Biochemist: The target is a DUF6984 domain-containing protein from Flavobacteriaceae, possibly just one domain of it: MRPLKQIELKLLQRLTNSQFDIPQMVREINDEGMGSISFDLEGSQSRKRQIVSAEYIDKDGVLIDIELTCDNNDKLFELDFWKVDFSPLISFPTFKSLKIKTPNNENT

The starting binder is a nanobody: EVQLVESGGGLVQPGRSLTLSCAASGFFFGYYIMGWYRQAPGKQRELVAAITHFSPFQADSVKGRFTISRDNAKNSIYLQMNSLRPEDTALYYCAAAGRYRYERYWGQGTQVTVSS

Here is the predicted structure of the unmutated complex.
């Protein structure tokens, strides 16, 4: 377990748009350096739904799929990074570097 | 049970085109990120193309020549390979990646041989 990093907090503030409390502590997910984090420190919760889906092009030109989810108590669950070649994350995204893709992928 | 079945490999002349297909079963296809990898003899397996739920991606070595596409209704992905070169000769694998990192699945592979 570790404190949330400032760059992670800045991204989460924009992704949540003030609709979710952002915890101060996270657990790193063992994903071989792709940078995923869990807010479920004890592993006692389950994923309810996707809050945000986004895409990002890393510095090496490789596409990353990004997902922010909530649990059954409507608290943040995971910020998940999936780099399509499974290589480590080189550069952490800023909100402006994302292409937001939400589950519906359309404005309401 | 998860199955990924590639087809469409073969022997082709340089400069020609070939289309690979991968039919998937045993999982909810629409939530998986799909991809094509290749491995030439004596080389490491490398990403050729991937397709997320929203976007295709092609590796730099094949960009402009290869195009990945996805048909969720048919649980299939395709790799259109144009302007084939001898260095594209490899065993081509279909791959699926689920939400969790340990949900990685591979097909048996289909051989592509480009003979000058």
């Amino acid at each position: 377990m570790r404190p949330l990093k400032q760059i992670e907090l800045k991204l989460l503030q924009r992704l949540t748009n003030s609709q979710f409390d952002i915890p101060q502590m996270v657990r790193e997910i063992n994903d071989e350096g792709m940078g995923s984090i869990s807010f479920d420190l004890e592993g006692s919760q389950s994923r309810k739904r996707q809050i945000v889906s986004a895409e990002y092009i890393d510095k090496d030109g490789v596409l990353i799929d990004i997902e922010l989810t909530c649990d059954n108590n409507d608290k943040l669950f995971e910020l998940d990074f999936w780099k399509v070649d499974f290589s480590p994350l080189i550069s952490f995204p800023t909100f402006k570097s994302l292409k937001i893709k939400t589950p519906n992928n359309e404005n309401t | 049970e998860v199955q990924l079945v590639e087809s469409g490999g073969g022997l082709v002349q340089p400069g020609r085109s070939l289309t690979l297909s991968c039919a998937a079963s045993g999982f909810f296809f629409g939530y998986y990120i799909m991809g094509w990898y290749r491995q030439a003899p004596g080389k490491q397996r490398e990403l050729v193309a991937a397709i997320t739920h929203f976007s295709p991606f092609q590796a730099d070595s094949v960009k402009g020549r290869f195009t990945i596409s996805r048909d969720n209704a048919k649980n299939s992905i395709y790799l259109q390979m144009n302007s084939l070169r001898p260095e594209d000769t490899a065993l081509y694998y279909c791959a699926a990646a689920g939400r969790y990192r340990y949900e990685r699945y591979w097909g048996q592979g289909t051989q592509v041989t480009v003979s000058s």

Where does it sit?

Structural biologist: On a patch of strands and loops around target Trp82, Val84 and Phe86, bordered by acidic side chains. Numbering runs sequentially along each chain, not by an antibody scheme. These structures and all effects on binding are a prediction model's presumably reasonable guesses, not measurements.

Biochemist: The first step swaps Ser55→Met in the binder's CDR2, where serine hydrogen-bonds to target Glu55. Tighter or looser binding?

Structural biologist: Much looser, by prediction. No reliable pose emerges, perhaps because methionine adds bulk and cannot replace that bond.

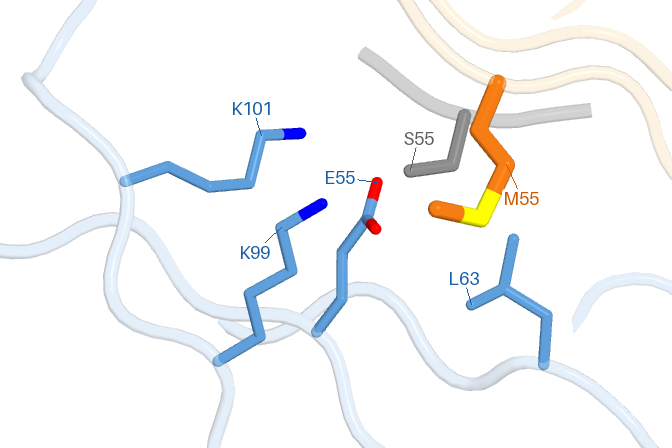
Ser55→Met near target Glu55 and Lys101, with the old side chain gray, the new one orange and target residues blue. Each close-up shows one of several predicted models, with close polar atoms joined by dashes; the text counts only contacts that most of the models share.

Biochemist: Ile33 in CDR1 rests against target Trp82 and Val84. Does the Ile33→Trp variant hold on as well as before?

Structural biologist: No, it is predicted to hold less well. Tryptophan keeps Trp82 but loses Val84, suggesting an awkward fit in these surroundings.

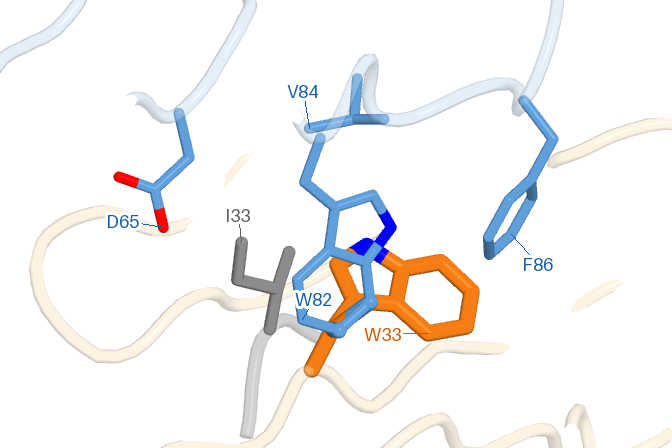
Ile33→Trp beside target Trp82, Val84 and Phe86.

Biochemist: How would Ile33→Trp together with Thr52→Ile change engagement? That CDR2 threonine hydrogen-bonds to target Glu55.

Structural biologist: It strengthens predicted engagement, making this the current lead. The pose shifts: Trp33 meets target Trp82, Val84 and Phe86 and hydrogen-bonds to Val84's backbone, while Ile52 lies against target Asp65, Trp82 and Val84. Binder Tyr37 loses its bond to Val84, but Ser55 gains one to target Lys101. Since tryptophan alone fares worse, isoleucine makes the difference, probably by favoring a pose that accommodates the ring.

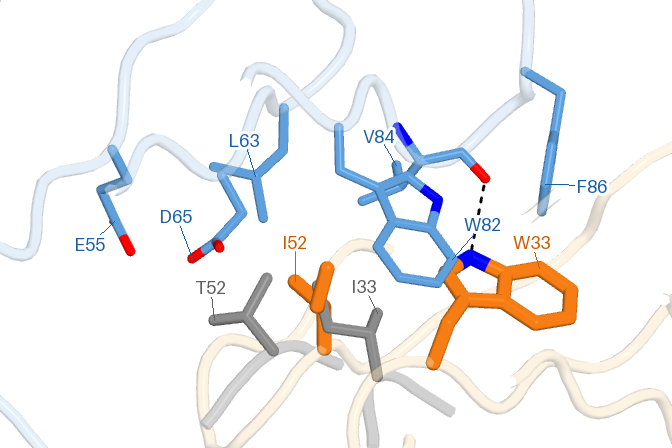
Ile33→Trp and Thr52→Ile with target Glu55, Asp65, Trp82, Val84 and Phe86.

Biochemist: Arg104 in CDR3 leans on target Phe86. Tighter or looser after Arg104→Leu?

Structural biologist: Far looser in the model. Leucine still reaches Phe86, though binder Trp33 stops packing against target Val84. Arginine may offer the ring a cation–π interaction, but the contacts don't fully explain so large a drop.

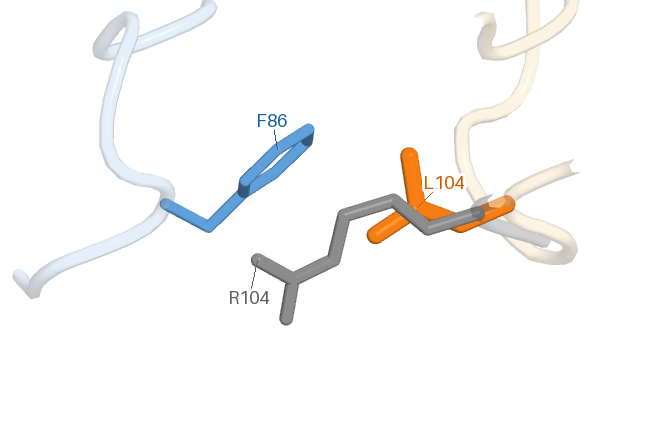
Arg104→Leu beside target Phe86.

Biochemist: Tyr31 in CDR1 only grazes target Asn107. Does the Tyr31→Pro variant hold on as well?

Structural biologist: Yes, and even better, the prediction says, so it becomes the current lead. Proline makes no lasting contact, but binder Arg101 gains a hydrogen bond to target Ser36. The benefit may be indirect, through a stiffer loop.

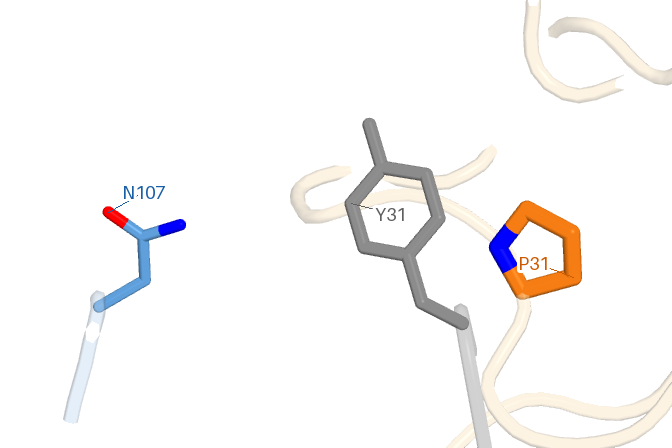
Tyr31→Pro near target Asn107.

Biochemist: How would Phe29→Leu with Arg104→Ile change engagement? The CDR1 phenylalanine touches target Asn107, and the arginine target Phe86.

Structural biologist: It greatly weakens modelled engagement. Leu29's backbone hydrogen-bonds to Asn107 and Ile104 still meets Phe86, so the contacts explain little. Losing arginine is a plausible cause, though neither swap is isolated.

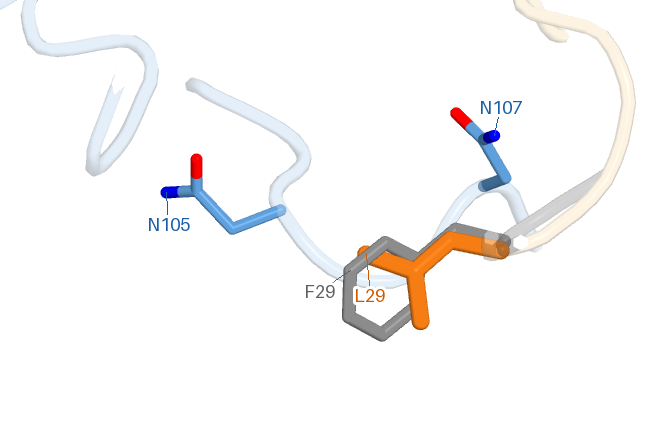
Phe29→Leu near target Asn105 and Asn107, with the old binder laid onto the new pose.

Biochemist: Arg99 in CDR3 sits near target Arg47, a like charge. Tighter or looser after Arg99→Met plus Arg104→Ser, at the Phe86 contact?

Structural biologist: Much looser, as computed. Methionine settles against Arg47, but serine scarcely reaches Phe86. Binder Trp33 loses its hold on target Val84, although binder Tyr37 regains its bond there. Those losses may outweigh any relief from repulsion.

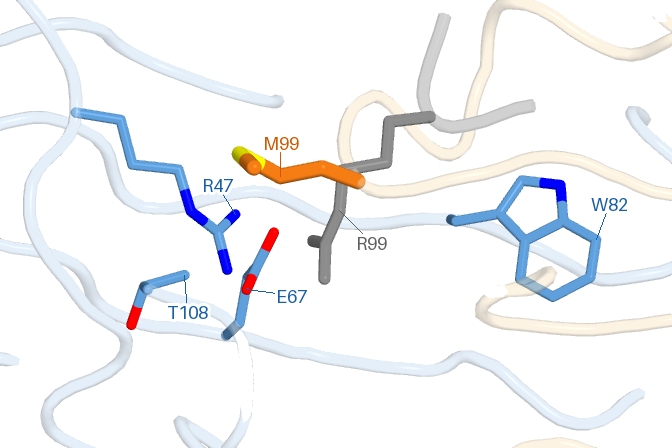
Arg99→Met with target Arg47, Glu67 and Trp82.

Biochemist: Trp33 hydrogen-bonds to target Val84, while His53 in CDR2 brushes target Asp65 and Lys101. Does a variant with Trp33→Phe and His53→Arg hold on as well?

Structural biologist: No, its predicted hold is far weaker. Arg53 forms a salt bridge with target Glu67, and Phe33 keeps the hydrophobic contacts but cannot donate the hydrogen bond. Binder Ala50 and Ile52 also leave Val84, so disruption there is the likely cost.

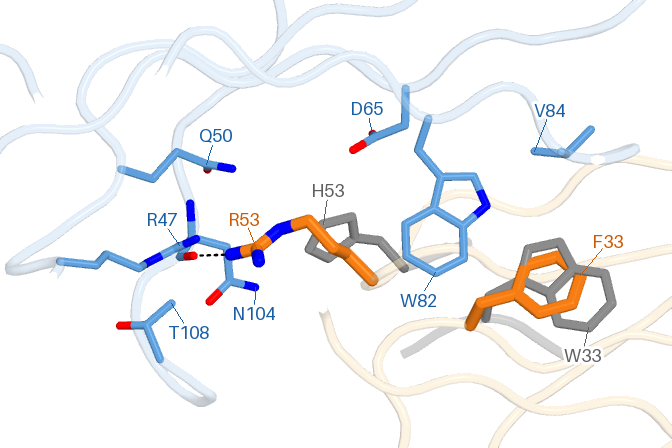
Trp33→Phe and His53→Arg with target Asp65, Trp82 and Val84.

Biochemist: Phe57 in CDR2 covers target Val62, Leu63 and Val84, and Arg104 touches target Phe86. How would Phe57→Arg with Arg104→Tyr change engagement?

Structural biologist: It sharply weakens predicted engagement, leaving no convincing pose. A charge probably suits that nonpolar patch poorly, but either swap could be responsible.

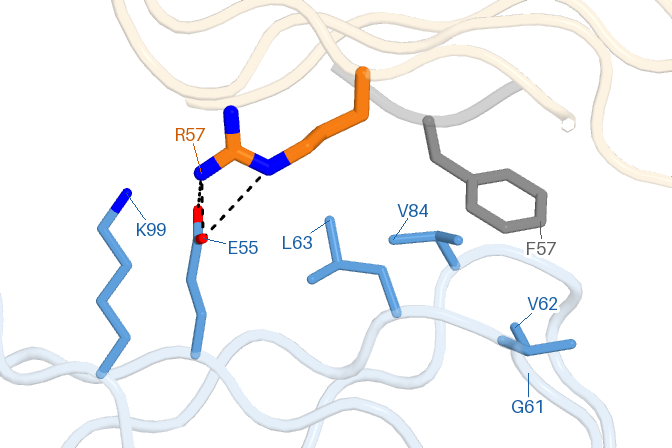
Phe57→Arg beside target Val62, Leu63 and Val84.

Biochemist: Tighter or looser after Trp33→Ser, replacing the ring against target Trp82, Val84 and Phe86?

Structural biologist: Far looser is the expectation, and the model cannot place the binder reliably. Serine is presumably too small and polar to cover that surface.

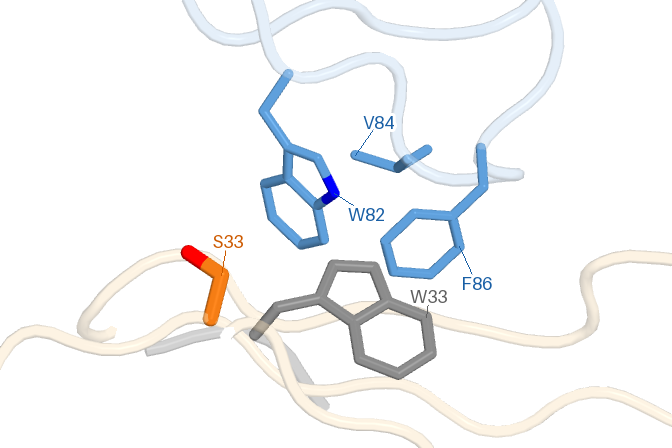
Trp33→Ser with target Trp82, Val84 and Phe86.

Biochemist: Arg101 in CDR3 forms salt bridges with target Asp31 and Asp80, hydrogen-bonds to Ser36, and touches Met34, Trp82 and Phe86. Does the Arg101→Met variant hold on as well?

Structural biologist: No, less well in the model. Methionine merely skims Trp82, which binder Tyr102 now contacts. That acidic pocket seems to want a positive charge.

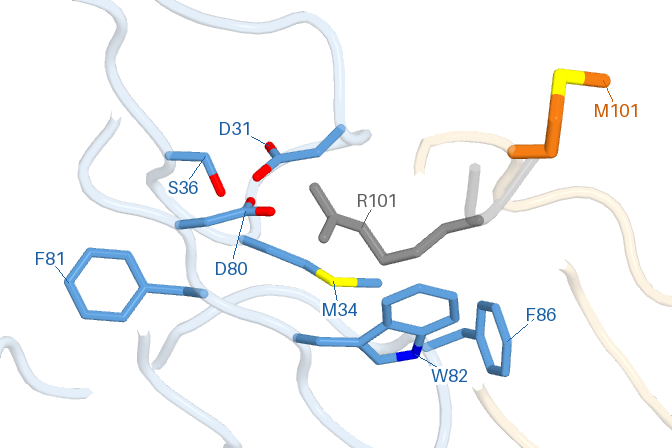
Arg101→Met among target Asp31, Ser36, Asp80 and Trp82.

Biochemist: Binder Trp33 and Ile52 both press on target Trp82 and Val84. How would Trp33→Glu with Ile52→Trp change engagement?

Structural biologist: It weakens computed engagement greatly, with no dependable pose. Glutamate may be costly to bury, and tryptophan may crowd position 52; this step cannot separate them.

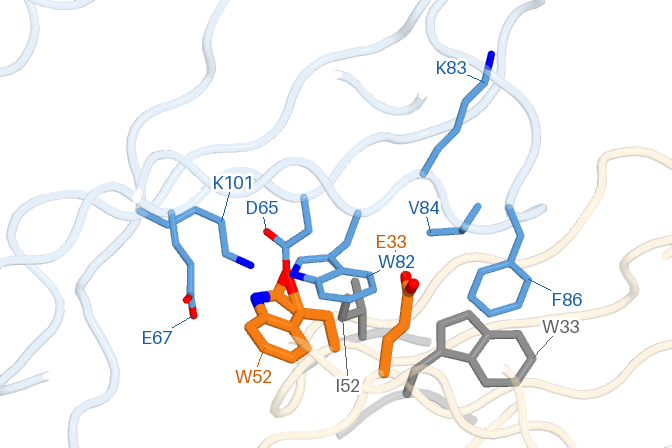
Trp33→Glu and Ile52→Trp near target Asp65, Trp82 and Val84.

Biochemist: Tighter or looser after Trp33→Tyr alone, at that same hydrophobic patch?

Structural biologist: Much looser, by prediction, and the binder's placement is uncertain. An aromatic ring apparently isn't enough; tryptophan's shape and the position of its NH probably both matter.

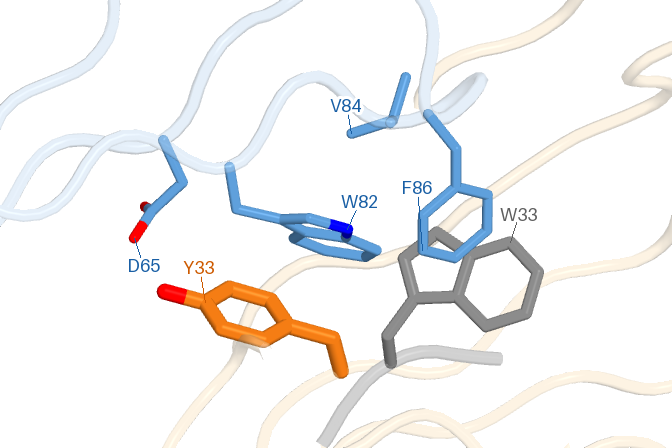
Trp33→Tyr beside target Trp82, Val84 and Phe86.

Biochemist: Tyr102 in CDR3 lies against target Asn30 and Asp31, hydrogen-bonding to their backbone. Does the Tyr102→Lys variant hold on as well?

Structural biologist: Yes, and better still in the model, so this is now the current lead. Lysine pairs with target Asp31 and Asp80, hydrogen-bonds to Ser36 and Phe81's backbone, and runs alongside Met34, Trp82 and Phe86. Binder Arg101 gives up Met34, Ser36 and Asp80. Lysine from this position seems to fit the pocket better.

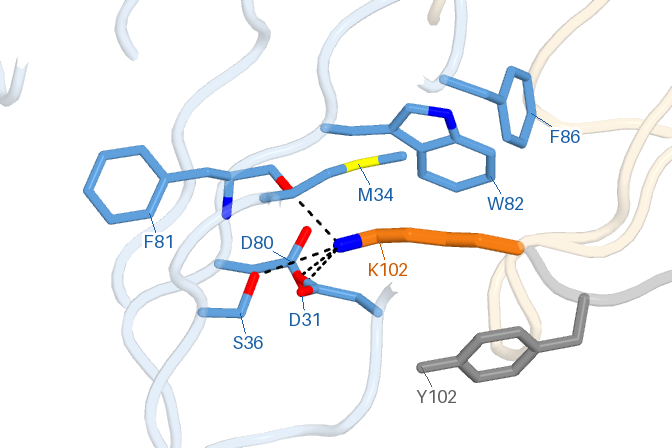
Tyr102→Lys among target Asp31, Ser36, Asp80 and Phe81.

Biochemist: Nearby, binder Tyr100 hydrogen-bonds to the backbone of target Thr108. How would Tyr100→Asp change engagement?

Structural biologist: It weakens predicted engagement. Aspartate finds no stable partner. Binder Lys102 loses its salt bridge to target Asp31 and its contacts with Met34 and Ser36, while binder Arg101 returns to target Asp80. The loop probably rearranges at lysine's expense.

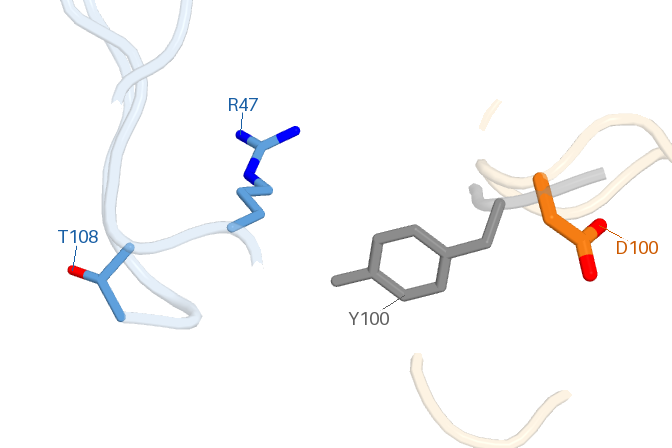
Tyr100→Asp near target Arg47 and Thr108.

Biochemist: Gly30 in CDR1 has no consistent target contact. Tighter or looser after Gly30→Ser?

Structural biologist: Neither, really, as modelled, so the current lead stays. Binder Tyr32 gains packing against target Asp65, but serine itself finds no partner, which may be why little changes.

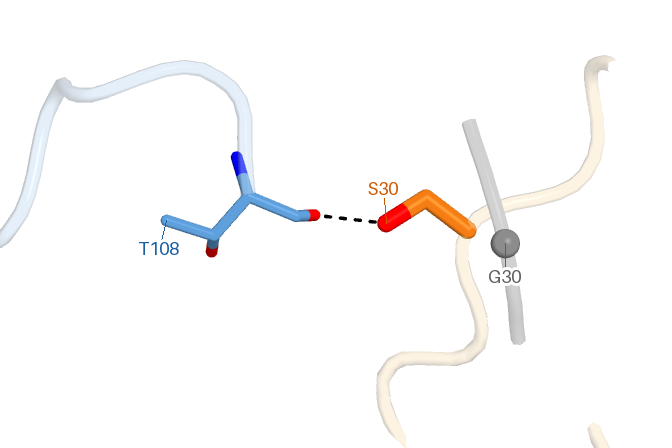
Gly30→Ser with target Thr108.

Biochemist: Phe54 in CDR2 lightly touches target Asn104. Does the Phe54→Thr variant hold on as well?

Structural biologist: Yes, about as well by prediction, and the swap isn't carried forward. Threonine just grazes target Lys101, suggesting a peripheral position.

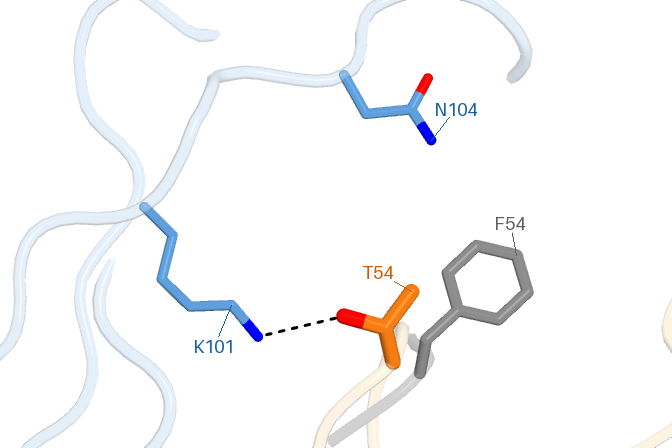
Phe54→Thr near target Lys101 and Asn104.

Biochemist: Which design comes out best overall?

Structural biologist: The one carrying Tyr31→Pro, Ile33→Trp, Thr52→Ile and Tyr102→Lys. It is predicted to bind far better than the start, with a confidently modelled interface: EVQLVESGGGLVQPGRSLTLSCAASGFFFGPYWMGWYRQAPGKQRELVAAIIHFSPFQADSVKGRFTISRDNAKNSIYLQMNSLRPEDTALYYCAAAGRYRKERYWGQGTQVTVSS

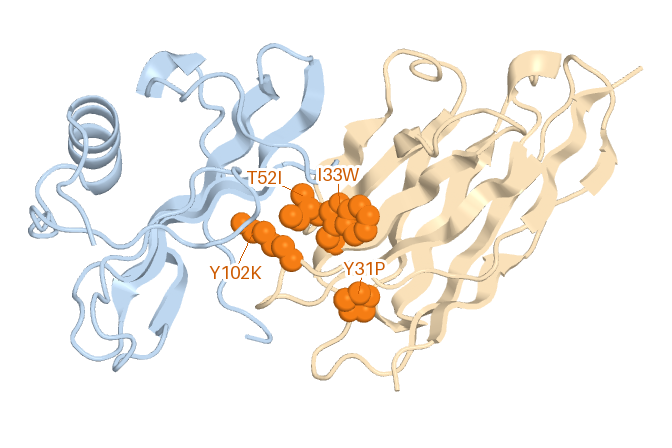
The whole final complex, target pale blue and binder pale orange, with side chains that differ from the start as orange spheres.

Biochemist: So what does this target want from a binder?

Structural biologist: The predictions favor hydrophobic cover over target Trp82, Val84 and Phe86. That comes from tryptophan at binder position 33, which also bonds to the target backbone, partnered by isoleucine at 52. Binder Leu47, Ala50 and Phe57 surround Val84, and Arg104 rests on Phe86.

They also favor a positive charge between target Asp31 and Asp80, best supplied here by binder Lys102, with Tyr100 retained nearby. A small hydrogen-bonding serine suits binder position 55, and proline suits 31, while 30 and 54 tolerate the swaps tried.

They disfavor methionine at 55, aspartate at 100, leaving the acidic pocket without a positive partner, and either introducing Trp33 without Ile52 or replacing it once paired. Every variant lacking Arg104 also fares far worse, though only the leucine swap tests that position alone.